# Side-chain substitutions at an antibody interface with a streptococcal OsmC family protein

A site that mixes exposed hydrophobic side chains with charges of both signs poses a double problem: a binder must cover the nonpolar surface while supplying partners for the charged groups it shields from water. The target here, an OsmC family protein from Streptococcus, presents such a site, largely on helices, and the binder is an antibody Fv. All structures and changes in binding described here are predictions, not measurements.

Target sequence: MYQSQIKGDKLYHATSVGYGQAVETFGDTQEGETPMSLLVIALGSCVTMCIQGYYKRYEKKETVQTELAISYDEGHFEFVIEIADDLTEQKKEAILGYVNQFCRVKALLREDLTFTYKLVEKSKVSE

Starting Fv: VH: EVKLEESGGGLVQPGGSMKLSCVASGITFDDYLMSWVRQSPEKGLEWVAEIKIEPQNYATHYAASVKGRFTISRDDSKSSVYLQMNNLRPEDTGIYYCTTADQMLYILDYWGQGTSLTVSS VL: DIVLTQSPASLAVSLGQRATISCRASESVLAEKINFLNWFQQRPGQPPKLLIYAASQLESGVPARFSGSGSGTDFSLNIHPMEEDDTAMYFCQQSRRLPLTFGGGTKLEIK

The predicted pose of the binder on its target:
Amino acid sequence: MYQSQIKGDKLYHATSVGYGQAVETFGDTQEGETPMSLLVIALGSCVTMCIQGYYKRYEKKETVQTELAISYDEGHFEFVIEIADDLTEQKKEAILGYVNQFCRVKALLREDLTFTYKLVEKSKVSE
Amino acid sequence: EVKLEESGGGLVQPGGSMKLSCVASGITFDDYLMSWVRQSPEKGLEWVAEIKIEPQNYATHYAASVKGRFTISRDDSKSSVYLQMNNLRPEDTGIYYCTTADQMLYILDYWGQGTSLTVSS
Amino acid sequence: DIVLTQSPASLAVSLGQRATISCRASESVLAEKINFLNWFQQRPGQPPKLLIYAASQLESGVPARFSGSGSGTDFSLNIHPMEEDDTAMYFCQQSRRLPLTFGGGTKLEIK
Repeated sequence: MYQSQIKGDKLYHATSVGYGQAVETFGDTQEGETPMSLLVIALGSCVTMCIQGYYKRYEKKETVQTELAISYDEGHFEFVIEIADDLTEQKKEAILGYVNQFCRVKALLREDLTFTYKLVEKSKVSE
Repeated sequence: EVKLEESGGGLVQPGGSMKLSCVASGITFDDYLMSWVRQSPEKGLEWVAEIKIEPQNYATHYAASVKGRFTISRDDSKSSVYLQMNNLRPEDTGIYYCTTADQMLYILDYWGQGTSLTVSS
Repeated sequence: DIVLTQSPASLAVSLGQRATISCRASESVLAEKINFLNWFQQRPGQPPKLLIYAASQLESGVPARFSGSGSGTDFSLNIHPMEEDDTAMYFCQQSRRLPLTFGGGTKLEIK
């Protein structure tokens, strides 16, 4: 299903060709994205798209403004997610339930990882 | 409110051609995979074809029973999907539904009312 | 192609009782912890309407008396309590692999 070509020409450097612009990876975050930082990005993107899917399916909204900050350290992922919507505790639970059920990238990760999510309201007038 | 409206069905002789159209409203059409699903008493519901979106180069896929005879296409500027059907056979008779598909889960979530096609001599 | 076999082909159920419809897939529809198996209701003269997606998830606006269960190859749709409005054809459908395929349908009636 998914394919990419990865080329390496020097120590701790790789360039990919896939479905869009080439992606460079490095051995250290001071130089750019690393294999680990791309994994963090992939998970954050998947969670973001699952939130979009929740709104499409249950709220019938095709667009929702979100901003997601993600960190990973020693087997733990932490998410802080801003959503341009009115967030009751019941809705937060529904959104997270959908994320936990349908995030396919998360499903490929080790089962012993831990996750925390903080969902907060984002101002609807900012763009 | 999402609406899918099919048109172009009717009566045609075996070996003939017909073009179906479907116009969508109430969605961002460019973001949806579009499909045709047909229904007959003998074969039930049968997926016919799909067309993907611009980032996927509008890739198309067909059921084996229609491959080479049917062509799915879309015009995003008109929020429309089409099914060109050539060399029609009696077994192509049925109600043809236009449907949307979710890119992530491939759920056929919106359906039109259908247009009837009869292939009979 | 993934073949979906529904049973029974026809079912009559008294008002207020439980209706159960089975669907068996010729190969697993489970991937990345998601079962790509959906259930549709079709009333006479109408297009199919999505009831259940991902084997067990209730579509928005569908009454809670509908439920889905199963994983991998064996699935069930349950309706309890049965109401007059539930008289319809019911189809399972898989989205795991192209071509998308449907079960043969189950006609559900009030006894």

Numbering is sequential along each chain, and binder residues are always marked heavy or light. Each variant is made from, and compared with, the template, meaning the best design at that point.

## The charged contacts

The first variant has phenylalanine in place of heavy Ile27 and histidine in place of heavy Asp109. For this binder, the pair is predicted to hinder binding. In the template, heavy Ile27 in CDR-H1 only grazes target Glu62, whereas heavy Asp109 in CDR-H3 forms salt bridges with target Lys56 and Arg57. The variant cannot be placed reliably on the target. A mostly neutral histidine would be a poor partner for two cations, although the two substitutions cannot be judged separately. Neither is kept.

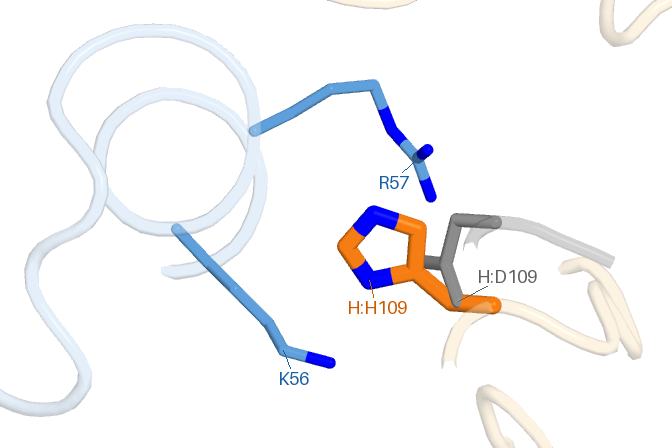
Histidine in place of heavy Asp109, with the old side chain in gray, the new one in orange, and target Lys56 and Arg57 in blue. Dashes in these pictures mark polar contacts in a single prediction; a bond that most other predictions lack is treated as absent in the text.

With arginine in place of heavy Ile27 and valine in place of light Lys33, predicted binding goes down. Light Lys33 in CDR-L1 lies against target Ala107 and pairs with target Glu111, a salt bridge that valine cannot make. That loss is a plausible cause, but the variant has no dependable bound structure, and the new arginine may also contribute. The template stands.

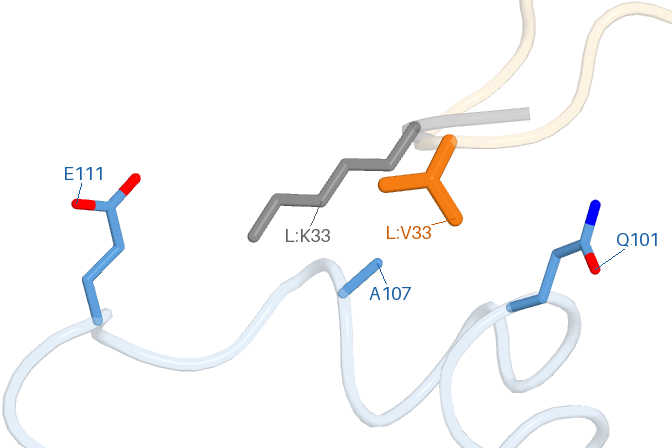
Valine in place of light Lys33, shown with target Gln101, Ala107 and Glu111.

Against the target, the form with phenylalanine in place of heavy Tyr32 and aspartate in place of heavy Tyr110 is predicted to perform worse than the template. Heavy Tyr32 in CDR-H1 rests on target Lys56 and Glu62 and hydrogen-bonds to the latter, while heavy Tyr110 in CDR-H3 has no stable target contact. The variant's binding geometry is uncertain. Removing the hydroxyl at heavy position 32 may cost the hydrogen bond, and the aspartate could disturb its own loop. Both are discarded.

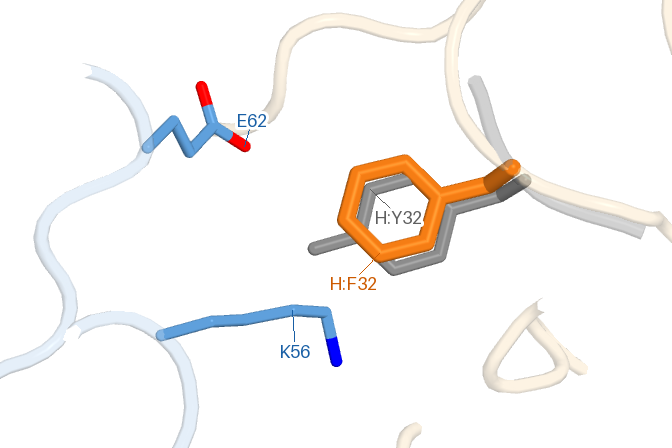
Phenylalanine in place of heavy Tyr32, shown with target Lys56 and Glu62.

## CDR-H3 and the surrounding loops

Bearing isoleucine in place of heavy Ala101, the binder is predicted to bind the target more strongly. Neither residue at this CDR-H3 position makes a lasting target contact, but nearby heavy Met104 gains packing against target Cys50. The effect therefore seems indirect, with the larger, β-branched side chain perhaps bracing the loop. The substitution enters the template.

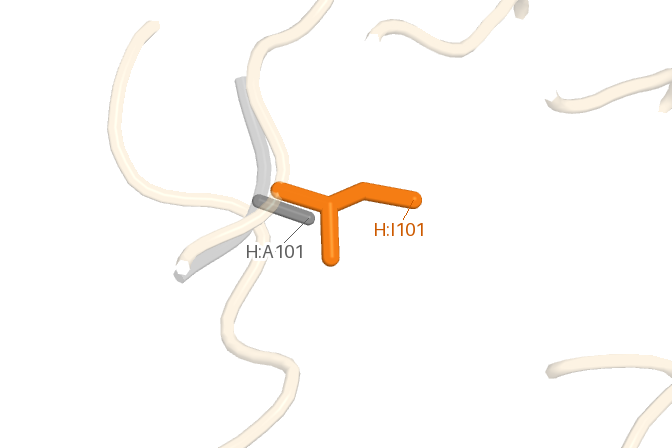
Isoleucine in place of heavy Ala101, with no target residue near enough to be drawn.

For this binder, valine in place of light Ile34 is predicted to be roughly binding-neutral. The CDR-L1 isoleucine touches target Phe102 and Arg104, whereas valine, one carbon smaller, reaches only Phe102. Heavy Met104 also loses a contact with target Met49. These lost contacts appear to count for little. The template keeps isoleucine.

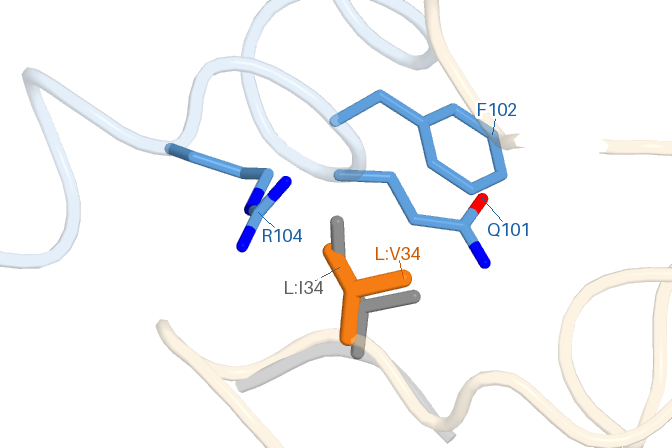
Valine in place of light Ile34, shown with target Gln101, Phe102 and Arg104.

With glycine in place of heavy Lys52 and proline in place of light Leu58, computed binding goes up. Heavy position 52 in CDR-H2 has no steady hold on the target before or after. In CDR-L2, the leucine's marginal contact with target Tyr58 gives way to a backbone hydrogen bond. Proline restricts the main chain and may set it up for this bond, though the glycine could share the credit. Both are carried forward.

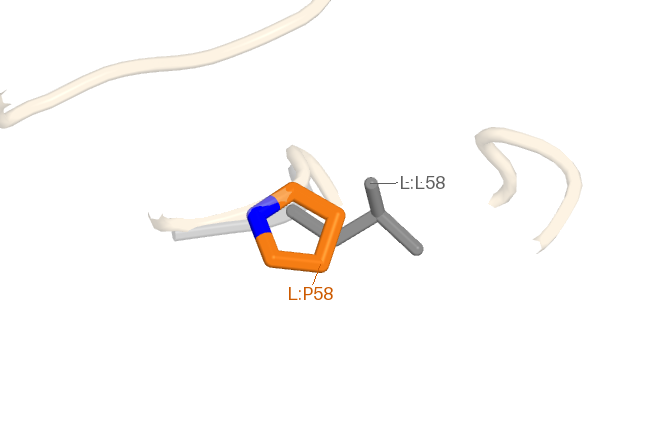
Proline in place of light Leu58, with no target residue close enough to appear.

The form with isoleucine in place of heavy Asp109 and tyrosine in place of light Phe36 is predicted to perform far worse than the template. No reliable complex emerges. Isoleucine cannot reproduce the aspartate's salt bridges to target Lys56 and Arg57, and tyrosine adds a hydroxyl to a CDR-L1 ring that lies against target Arg104. Together with the histidine variant, this suggests a need for negative charge at heavy position 109, although neither variant isolates it. Both substitutions are dropped.

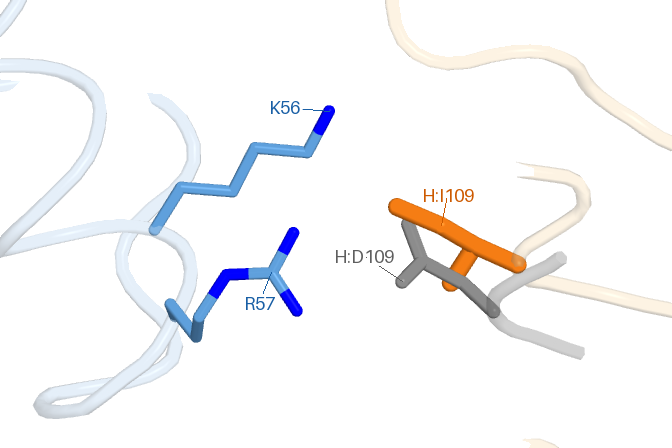
Isoleucine in place of heavy Asp109, shown with target Lys56 and Arg57.

## The light-chain glutamates

Bearing isoleucine in place of light Glu32, the binder is expected to bind less strongly. Isoleucine preserves this CDR-L1 position's packing against target Arg104 and Leu108 but gives up the salt bridge to Arg104. The neighboring bridge between light Lys33 and target Glu111 disappears as well. Packing alone apparently cannot make up for the charge pairing, and glutamate is retained.

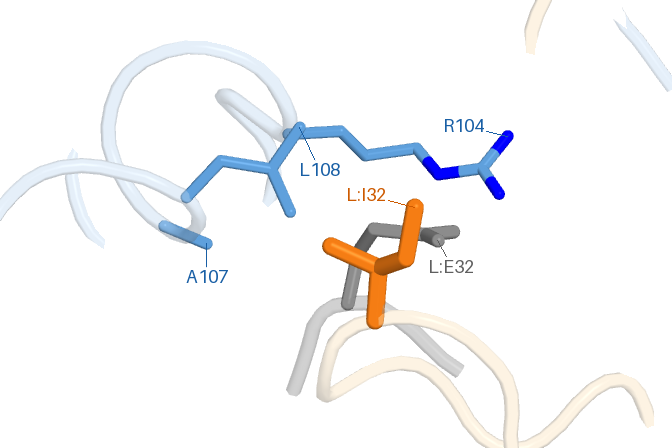
Isoleucine in place of light Glu32, shown with target Arg104, Ala107 and Leu108.

For this binder, aspartate in place of light Glu59 together with leucine in place of light Ser60 is computed to be about binding-neutral. In CDR-L2, the shorter acid still pairs with target Arg57. The serine only brushes target Arg57, Tyr58 and Lys60, while leucine settles against the last two. The added packing either contributes little or is offset by shortening the acid. Neither is adopted.

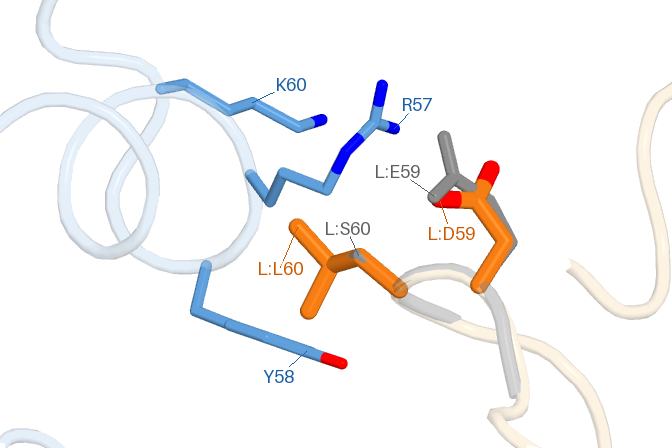
Leucine in place of light Ser60 and aspartate in place of light Glu59, shown with target Arg57, Tyr58 and Lys60.

## Around target Phe102

With phenylalanine in place of heavy Met104, predicted binding stays about level. In the current template, this CDR-H3 methionine contacts target Cys50 and Phe102, and the ring keeps both while adding target Met49. The patch seems to accept either hydrophobic side chain without rewarding the wider coverage. Methionine stays.

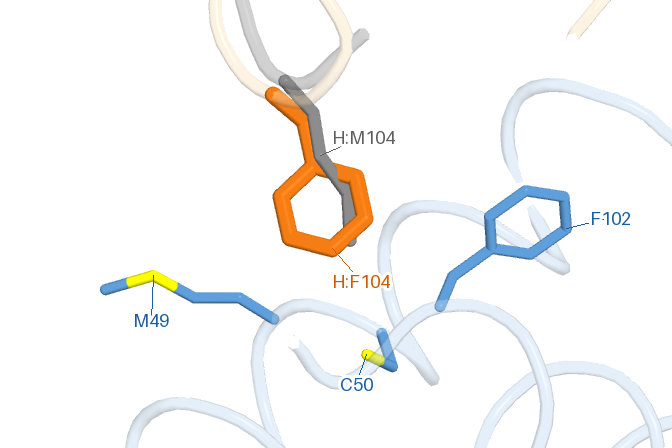
Phenylalanine in place of heavy Met104, shown with target Met49, Cys50 and Phe102.

Against the target, the form with leucine in place of heavy Ile53 and threonine in place of light Gln57 is predicted to perform better than the template. Heavy position 53 in CDR-H2 makes no persistent target contact in either form. In CDR-L2, threonine keeps the hydrogen bond to target Gln101 and the packing against target Phe102, but no longer packs against Gln101. The contacts do not explain the gain, which cannot be assigned to either substitution. Both join the template.

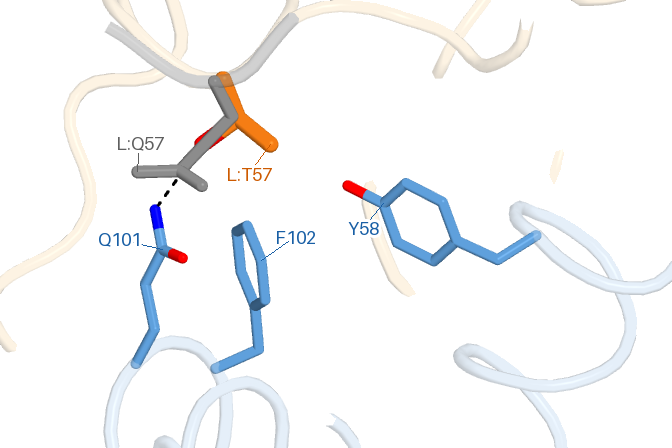
Threonine in place of light Gln57, shown with target Tyr58, Gln101 and Phe102.

## CDR-L1, CDR-H1 and CDR-L2

Bearing phenylalanine in place of light Lys33, the binder is predicted to hold the target less strongly. The ring keeps the contact with target Ala107 and adds target Leu108, but the salt bridge to target Glu111 is gone. Packing is also lost between light Glu32 and target Leu108 and between light Phe36 and target Arg104, while heavy Met104 gains a backbone hydrogen bond to that arginine. As with valine, the missing charge may matter, and the ring may also displace its neighbors. Lysine is retained.

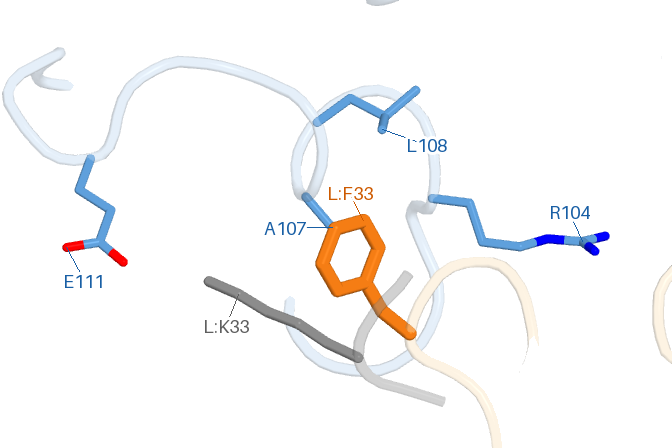
Phenylalanine in place of light Lys33, shown with target Arg104, Ala107, Leu108 and Glu111.

For this binder, leucine in place of heavy Asp31 is predicted to help binding. The CDR-H1 aspartate has no stable target contact, whereas leucine lies against target Glu62. The substitution probably adds useful packing and may relieve repulsion between two acids. It is carried forward, despite the loss of a hydrogen bond between framework residue light Tyr53 and target Tyr58.

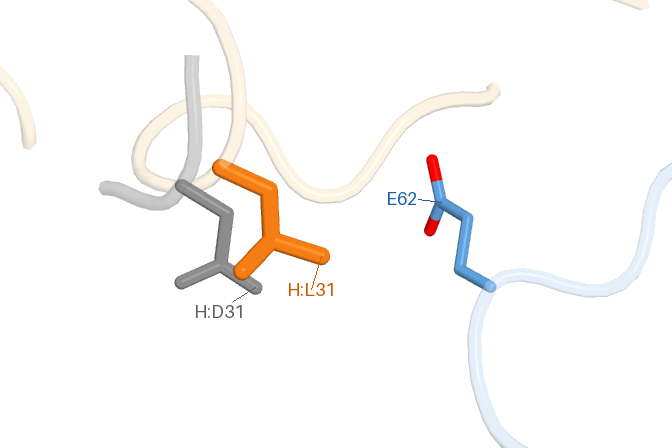
Leucine in place of heavy Asp31, shown with target Glu62.

With isoleucine in place of heavy Leu33 and serine in place of light Thr57, modelled binding is essentially unchanged. Heavy position 33 in CDR-H1 does not steadily engage the target with either side chain. Serine keeps the hydrogen bond to target Gln101 but loses the packing against target Phe102, while light Tyr53 and the backbone of light Pro58 regain hydrogen bonds to target Tyr58. These changes may cancel, and neither substitution is kept.

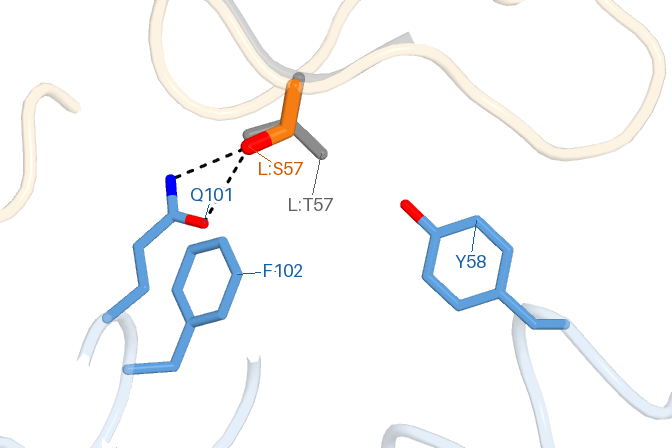
Serine in place of light Thr57, shown with target Tyr58, Gln101 and Phe102.

## The whole interface

The best design carries heavy Leu31, Gly52, Leu53 and Ile101 with light Thr57 and Pro58. Its predicted binding is far better than that of the starting Fv, and its interface is modelled with moderate confidence.

Final Fv: VH: EVKLEESGGGLVQPGGSMKLSCVASGITFDLYLMSWVRQSPEKGLEWVAEIGLEPQNYATHYAASVKGRFTISRDDSKSSVYLQMNNLRPEDTGIYYCTTIDQMLYILDYWGQGTSLTVSS VL: DIVLTQSPASLAVSLGQRATISCRASESVLAEKINFLNWFQQRPGQPPKLLIYAASTPESGVPARFSGSGSGTDFSLNIHPMEEDDTAMYFCQQSRRLPLTFGGGTKLEIK

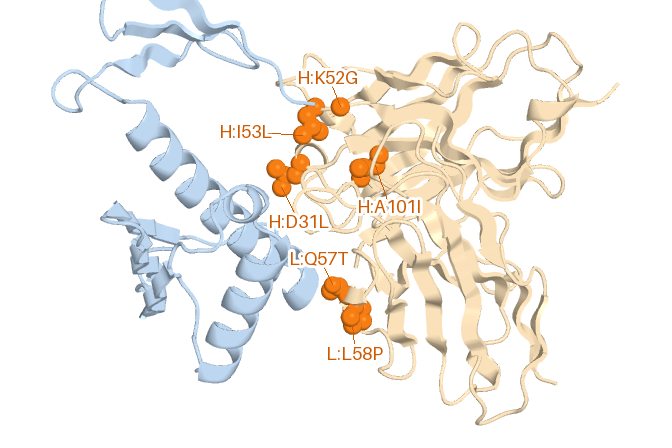
The final complex, with the target in pale blue, the binder in pale orange, and the side chains that differ from the start as orange spheres.

The predictions favor acids facing the target's basic residues. In the final model, heavy Asp109 pairs with target Lys56 and Arg57, heavy Asp102 with target Lys56, light Glu59 with target Arg57 and Lys60, and light Glu32 with target Arg104. Target Phe102 is covered by nonpolar surface from heavy Leu105 and light Ile34, Tyr53, Ala54 and Thr57, the last also hydrogen-bonding to target Gln101. Target Glu62 is suited by neutral partners, with hydrogen bonds from heavy Thr28 and Tyr32 and packing from heavy Leu31. Behind the contact surface, isoleucine is favored over alanine at heavy position 101.

Extra bulk at heavy position 104 or light position 60 brings no evident benefit. The predictions chiefly disfavor trading a salt-bridging residue for a hydrophobic one. This holds at light Glu32, probably at heavy Asp109, and at light Lys33, even though that lysine's bridge to target Glu111 is absent from the final model.